The target is a helix-turn-helix domain-containing protein from Chitinophaga, possibly just one domain of it. The binder is an antibody Fv with a heavy chain (HC) and a light chain (LC), numbered sequentially along each chain.

Target sequence: MPKKLEIVLLFAENLRRIRKEKGYSLRKLESRCVKIDNADLSRYEHADKNLYIGTLEEIAKALEVLAAELLLPPGYEIRKKE

Starting design: VH: QVQLKESGPGLVAPSQSLSITCTVSGFSLTSYPVNWVRQPPGKGLEWLGMIYGNGRTSYNSALKSRLSISKDNSKSQVFLKMNSLHTDDTARYYCARAYYMTMDYWGQGTTLTVSS VL: DIQMTQSPASLSASVGETVTITCRASGNDDDIDAWYQQKQGKSPQLLVYYEYNLADGVPSRFSGSGSGTQYSLKINSLQPEDFGSYYCQHYWGHRWTFGGGTKLEIK

Predicted complex (target, then binder):
Amino acid sequence: MPKKLEIVLLFAENLRRIRKEKGYSLRKLESRCVKIDNADLSRYEHADKNLYIGTLEEIAKALEVLAAELLLPPGYEIRKKE
Amino acid sequence: QVQLKESGPGLVAPSQSLSITCTVSGFSLTSYPVNWVRQPPGKGLEWLGMIYGNGRTSYNSALKSRLSISKDNSKSQVFLKMNSLHTDDTARYYCARAYYMTMDYWGQGTTLTVSS
Amino acid sequence: DIQMTQSPASLSASVGETVTITCRASGNDDDIDAWYQQKQGKSPQLLVYYEYNLADGVPSRFSGSGSGTQYSLKINSLQPEDFGSYYCQHYWGHRWTFGGGTKLEIK
Repeated sequence: MPKKLEIVLLFAENLRRIRKEKGYSLRKLESRCVKIDNADLSRYEHADKNLYIGTLEEIAKALEVLAAELLLPPGYEIRKKE
Repeated sequence: QVQLKESGPGLVAPSQSLSITCTVSGFSLTSYPVNWVRQPPGKGLEWLGMIYGNGRTSYNSALKSRLSISKDNSKSQVFLKMNSLHTDDTARYYCARAYYMTMDYWGQGTTLTVSS
Repeated sequence: DIQMTQSPASLSASVGETVTITCRASGNDDDIDAWYQQKQGKSPQLLVYYEYNLADGVPSRFSGSGSGTQYSLKINSLQPEDFGSYYCQHYWGHRWTFGGGTKLEIK
């Protein structure tokens, strides 16, 4: 097995999926980020780079999703409590 | 072991409606989306639509007015319905599991012939 | 909607040759989400995902590459089991799009 953390792989999958579902190119997503450039985003989507939790927060804000949505395995969803 | 299997009427007259069932095993329909794809004889693949785990659907824009995808989670079945058939709808129809942005498991397909 | 232009539409080659199939997206998205192999009379199977990652069990003679809007599938040292059709695929805005396909035939 590669030494990539399973959560980094989930992040990569969810980042790519959510970005494309929202219609964002990597350059458009970059334009909504403060510190993260297009090359970094590409590396995150290929699971070629680990990330700090602050980076997770910045990307989640740029995508207008909860940070937790970027970490979900298949078959899970987030529901707001009633 | 993930498996998908399509079943349908085989032969249908023009202007009638198609109903095809995809029966799945080895995964829950609440966990993974399922796609429908067709392939006319000797031609390429055409995506028809997808149903998500939560029941939301997305359709090929050219066919949206004629398509309806639904499912029964408890029976592990996904349903494709298509109205107003014409002979161009003759094809092999597949269901396939979506895994993020890929289709990682495919059914064997079922052939629909639209002929008078 | 994104259009996927795949070329060539058909290709004849001999066992042992190297071939390249290309796929071009026409929209703002610059990636390919998957390549599928479909052997005669069979269902498609996932071959490559996210530009260059090989699906489980795919031989290393297959490779994906590319950048910008143009991506390639390369098959080194063709084997008899490699003949069939190949499709690129893109995902965007909750919709899926296939390239037109490439039929790879034995010369």

The site centres on a charged helical stretch of the target bearing Glu13, Arg16, Arg17, Arg19, Lys20 and Glu21, with His46 and the loop residues Pro74 and Gly75 nearby. All structures and binding outcomes here are computed, not measured. Each trial is compared with the template, the best design so far, which at first is the starting design.

## Trial 1: HC 99 and LC 50

HC Tyr99 to Asn with LC Tyr50 to Trp is predicted to weaken binding. Trp still lies against target Glu13 and Arg16 but loses the tyrosine's hydrogen bond to Glu13. Tyr99 only grazes Glu13, and Asn makes no lasting contact. HC contacts with target Pro74 and Gly75 also vanish. Either mutation could be responsible.

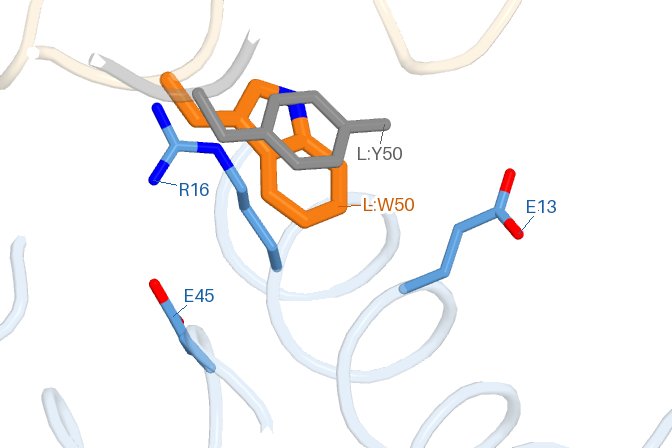
LC Tyr50 to Trp beside Glu13, Arg16 and Glu45, with the old side chain gray, the new one orange and target residues blue. Dashes in these pictures mark polar contacts in a single prediction; the text follows the consensus of the predictions, so the two can differ.

## Trial 2: LC 94

With LC His94 to Asn, computed binding goes down sharply. His94, in CDR-L3, rests against target Glu21. The variant has no reliable pose, so its contacts are unknown, but the smaller amide may be a poor substitute for the ring.

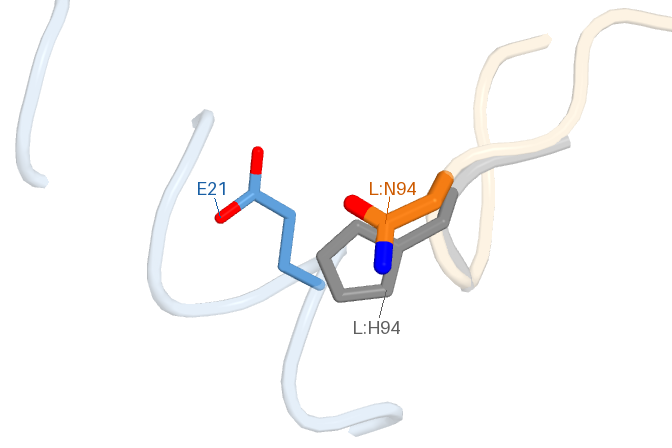
LC His94 to Asn beside target Glu21.

## Trial 3: HC 32 and LC 50

HC Tyr32 to Lys with LC Tyr50 to Phe is expected to reduce affinity greatly. Lys removes a ring that sits on target Pro74, and Phe lacks the hydroxyl for bonding to Glu13. The complex cannot be modelled with confidence, and the two effects cannot be separated.

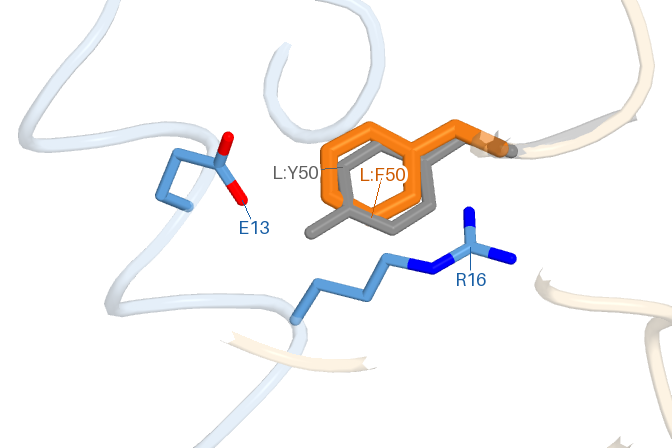
LC Tyr50 to Phe, overlaid on the template's pose, near target Glu13 and Arg16.

## Trial 4: HC 100

The HC Tyr100 to Ala variant is predicted to bind far worse. This CDR-H3 tyrosine touches both target Glu13 and Pro74. No trustworthy pose emerges, but a methyl group probably cannot span the space between helix and loop.

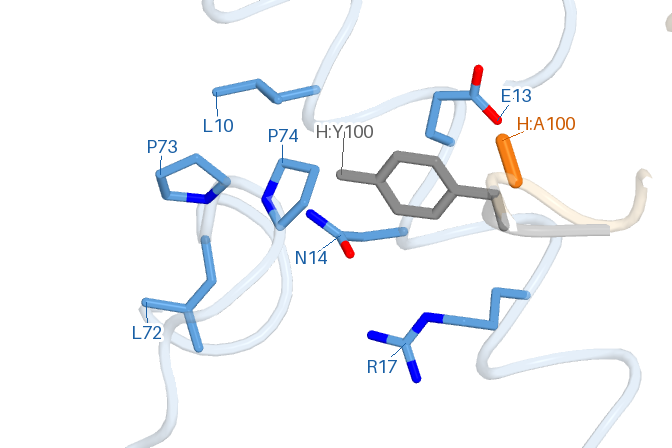
HC Tyr100 to Ala, overlaid on the template's pose, near target Glu13, Asn14, Arg17 and Pro74.

## Trial 5: HC 100

HC Tyr100 to Lys is predicted to weaken binding. Lys keeps contact with target Glu13 but misses Pro74, and HC Ser31 and Tyr32 lose their hold on that loop. LC Ile32 gains a backbone hydrogen bond to target Arg16. A flexible, charged chain seems unable to replace the ring, even beside a glutamate.

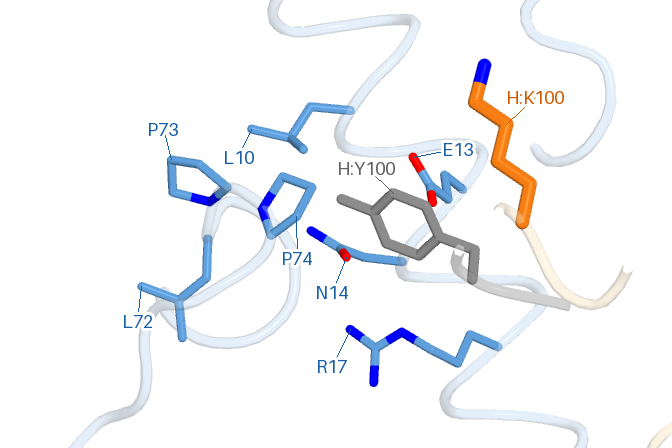
HC Tyr100 to Lys among target Glu13, Asn14, Arg17 and Pro74.

## Trial 6: LC 31 and 33

Computed binding goes down steeply with LC Asp31 to Tyr and LC Asp33 to Ser. In the template, both CDR-L1 aspartates form salt bridges with target Arg16 and Lys20, and Asp31 also reaches Arg19. The new pose is uncertain, but stripping negative charge from opposite this basic patch is a likely cause.

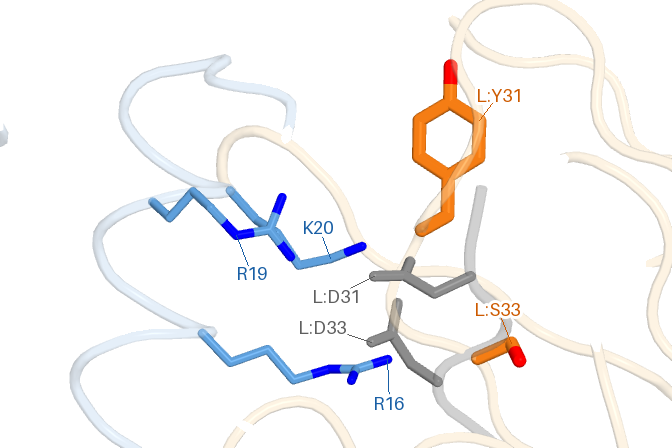
LC Asp31 to Tyr and Asp33 to Ser, overlaid on the template's pose, near target Arg16, Arg19 and Lys20.

## Trial 7: HC 31 and LC 50

HC Ser31 to Leu with LC Tyr50 to Trp is expected to reduce affinity substantially. No dependable pose results. Ser31 bonds to target Gly75 backbone to backbone, which Leu could in principle also do. Trp again removes the hydroxyl suited to Glu13, though its share of the loss is unknown.

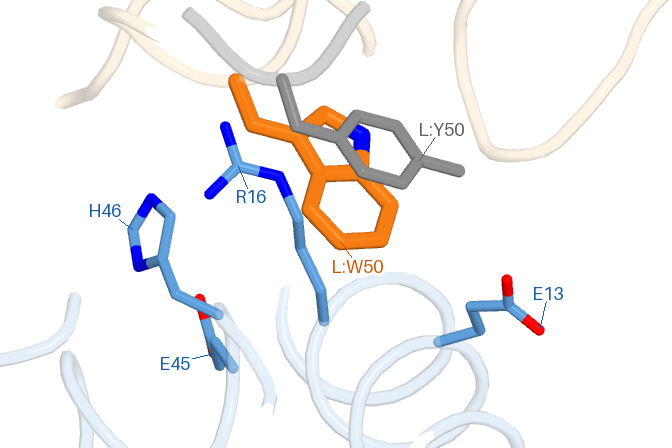
LC Tyr50 to Trp near target Glu13, Arg16, Glu45 and His46.

## Trial 8: LC 90 and 91

The variant with LC His90 to Tyr and LC Tyr91 to Lys is predicted to bind much worse. His90 only brushes target Lys20, whereas Tyr91 lies against and hydrogen-bonds to both Lys20 and Glu21. The variant's placement is unreliable. Losing the ring and adding positive charge near Lys20 may hurt, as may extra bulk at position 90.

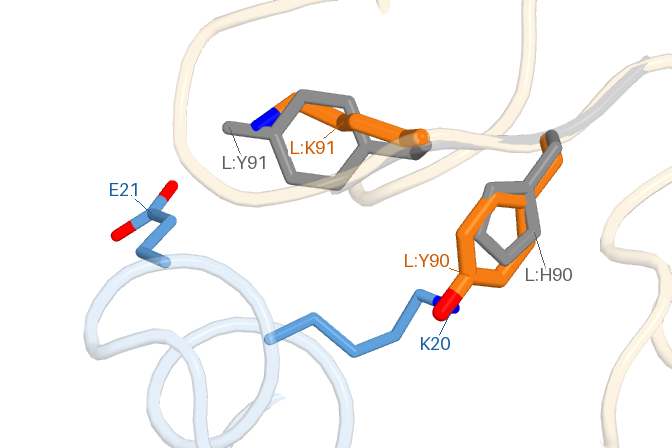
LC His90 to Tyr and Tyr91 to Lys, overlaid on the template's pose, near target Lys20 and Glu21.

## Trial 9: HC 100 and LC 93

With HC Tyr100 to Val and LC Gly93 to Val, computed binding goes down. Val100 touches target Glu13 but falls short of Pro74, while Val93 keeps the backbone bond to Lys20. HC Tyr99 gains a hydrogen bond to Glu13, and LC Ile32 one to Arg16. However, LC Tyr50 lets go of Glu13, and LC Tyr91 loses its bond to Glu21. Either mutation could drive these shifts.

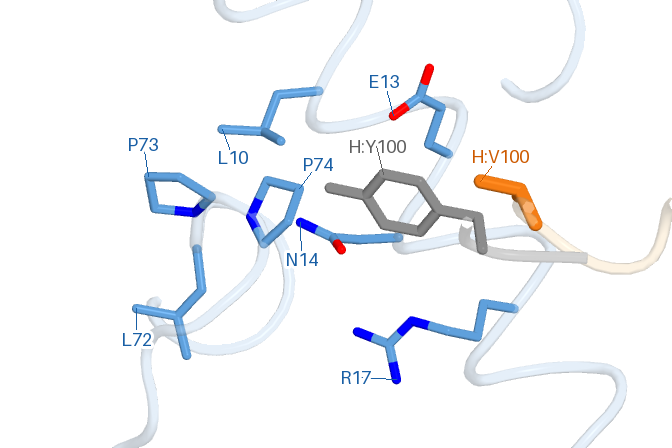
HC Tyr100 to Val among target Glu13, Asn14, Arg17 and Pro74.

## Trial 10: HC 101 and LC 94

HC Met101 to Ala with LC His94 to Gly is predicted to weaken binding markedly. The mutations remove side chains lying against target Arg16 and Arg17, and against Glu21, respectively. No convincing pose is found. Given trial 2, losing His94 might be enough to explain the drop.

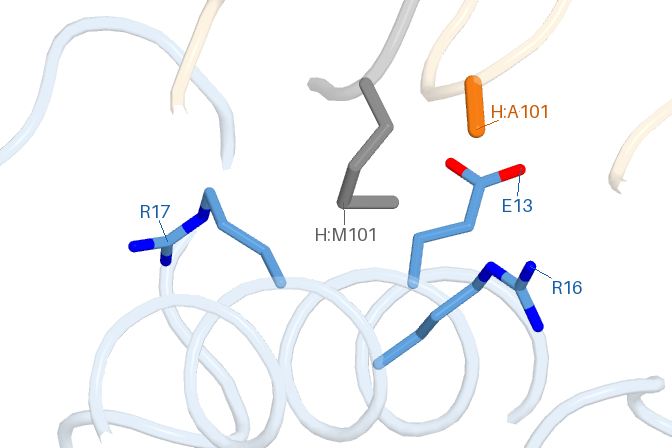
HC Met101 to Ala near target Glu13, Arg16 and Arg17.

## Trial 11: HC 99

HC Tyr99 to Thr is expected to reduce affinity. The faint contact with target Glu13 disappears, as does the bond from HC Ser31 to target Gly75. That bond is also lost in trial 1, which has Asn here, so Tyr99 may help position the neighbouring CDR-H1 loop.

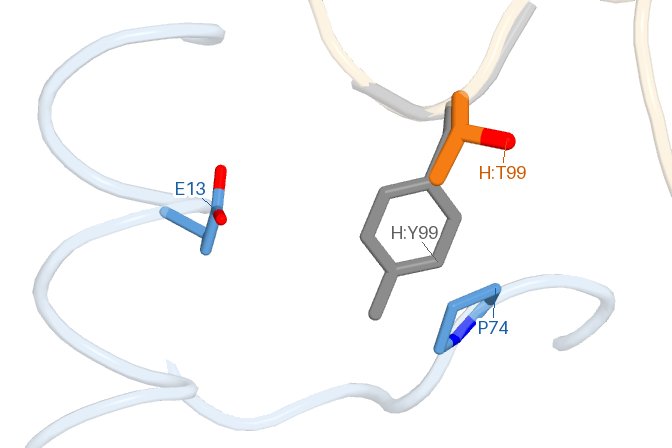
HC Tyr99 to Thr near target Glu13 and Pro74.

## Trial 12: HC 100

HC Tyr100 to Phe is expected to enhance affinity. The ring keeps target Glu13 and Pro74 and now also meets Asn14 and Arg17. LC Tyr52 gains a hydrogen bond to target Asp48, and the LC Ile32 backbone one to Arg16. Without its hydroxyl, the ring probably settles more snugly between helix and loop, which Ala, Lys and Val lack the shape to do. This variant becomes the template.

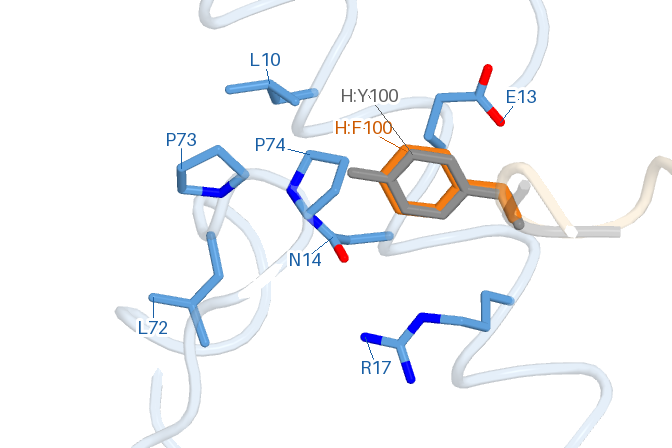
HC Tyr100 to Phe among target Glu13, Asn14, Arg17 and Pro74.

## Trial 13: HC 100 and LC 50

Computed binding goes down a long way with HC Phe100 to Tyr and LC Tyr50 to Gln. The restored tyrosine gives up target Asn14 and Arg17. Gln retains Arg16 but loses Glu13 and a backbone bond to His46, and the bond from LC Tyr52 to Asp48 breaks. The reversion undoes the previous gain, and Gln probably adds to the cost.

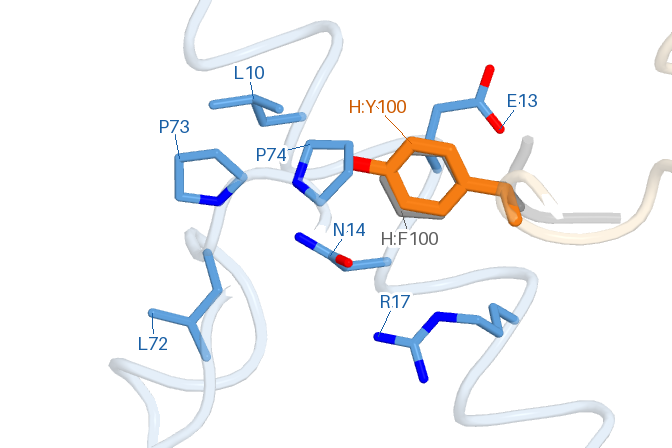
HC Phe100 to Tyr among target Glu13, Asn14, Arg17 and Pro74.

## Trial 14: HC 101 and 102

The variant with HC Met101 to Ala and HC Thr102 to Ile is predicted to bind better. Ala gives up the methionine's contacts with target Arg16 and Arg17, and neither Thr nor Ile at 102 touches the target steadily. The contacts do not explain the gain, and neither mutation can be credited alone. Both pass into the template, alongside Phe100.

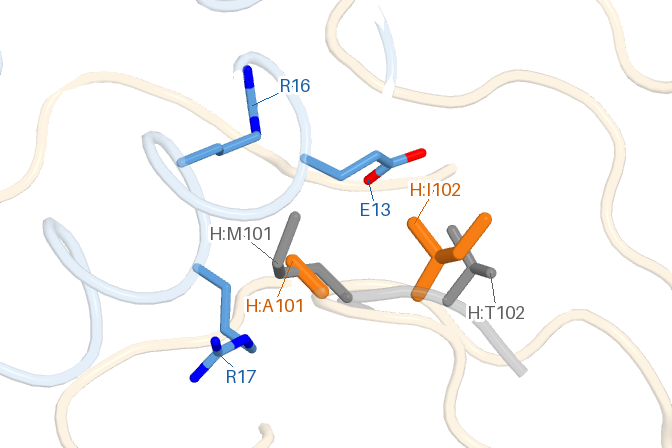
HC Met101 to Ala and Thr102 to Ile, with target Glu13, Arg16 and Arg17.

## Trial 15: HC 31

HC Ser31 to Pro is predicted to weaken binding. The backbone hydrogen bond to target Gly75 gives way to contact with Pro74. Proline restricts the backbone and has no amide hydrogen, and its new packing apparently does not repay the lost bond.

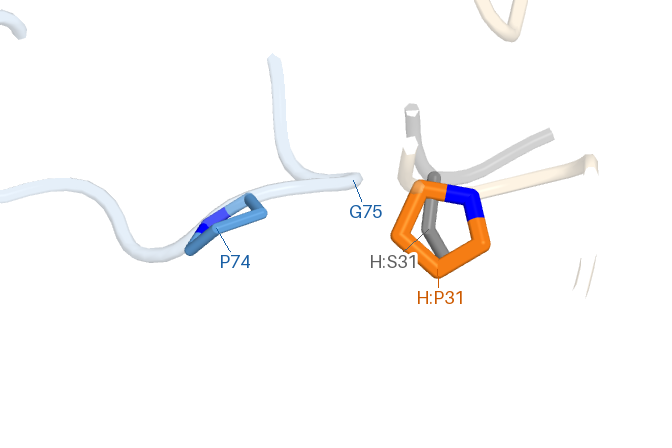
HC Ser31 to Pro beside target Pro74 and Gly75.

## Trial 16: LC 32 and 53

With LC Ile32 to Ser and LC Asn53 to Gly, computed binding goes down. Position 32 loses its backbone bond to target Arg16 and now only skims it, while position 53 loses a marginal contact with His46. Smaller side chains may leave these loops less well supported, though neither mutation is tested alone.

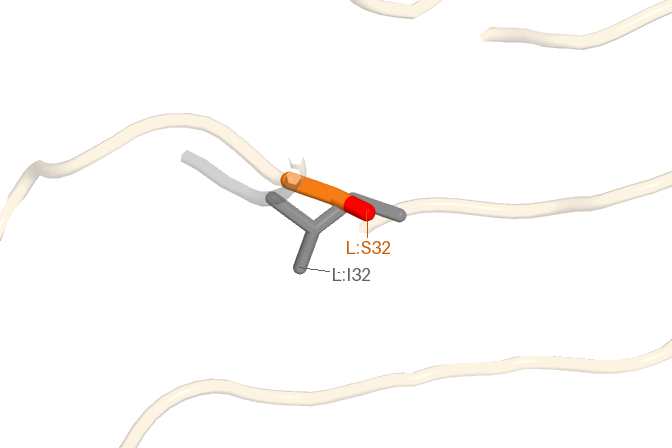
LC Ile32 to Ser, with no target residue near enough to be drawn.

## The final design

The best design comes from trial 14 and carries HC Tyr100 to Phe, Met101 to Ala and Thr102 to Ile. It is predicted to bind far better than the starting design, with a confidently modelled interface.

Final design: VH: QVQLKESGPGLVAPSQSLSITCTVSGFSLTSYPVNWVRQPPGKGLEWLGMIYGNGRTSYNSALKSRLSISKDNSKSQVFLKMNSLHTDDTARYYCARAYFAIMDYWGQGTTLTVSS VL: DIQMTQSPASLSASVGETVTITCRASGNDDDIDAWYQQKQGKSPQLLVYYEYNLADGVPSRFSGSGSGTQYSLKINSLQPEDFGSYYCQHYWGHRWTFGGGTKLEIK

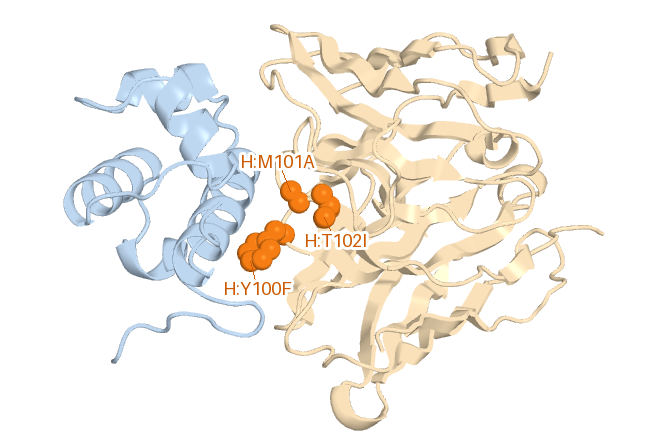
The final complex, with the target pale blue, the binder pale orange and the side chains that differ from the start as orange spheres.

## What this target wants

The predictions favor an aromatic ring at HC 100, between target Glu13, Asn14, Arg17 and Pro74, with Phe ahead of Tyr. They also favor Tyr at HC 99, and Ser at HC 31 with its backbone bonded to Gly75. HC Tyr32 adds packing on Pro74. HC 101 can be small, at least alongside Phe100 and Ile102.

On the LC, the favored design meets the target's basic patch of Arg16, Arg19 and Lys20 with the acids Asp31, Asp33 and Glu51. Tyr50 hydrogen-bonds to target Glu13, while Tyr91, Trp92 and His94 cover the region from Lys20 to Tyr24. Of these LC residues, only His94 is tested alone, so the case for the others rests on paired mutations or modelled contacts.

The predictions argue against small or charged residues at HC 100, proline at HC 31, small polar residues at HC 99, removing both LC Asp31 and Asp33, and replacing LC Tyr50 or His94.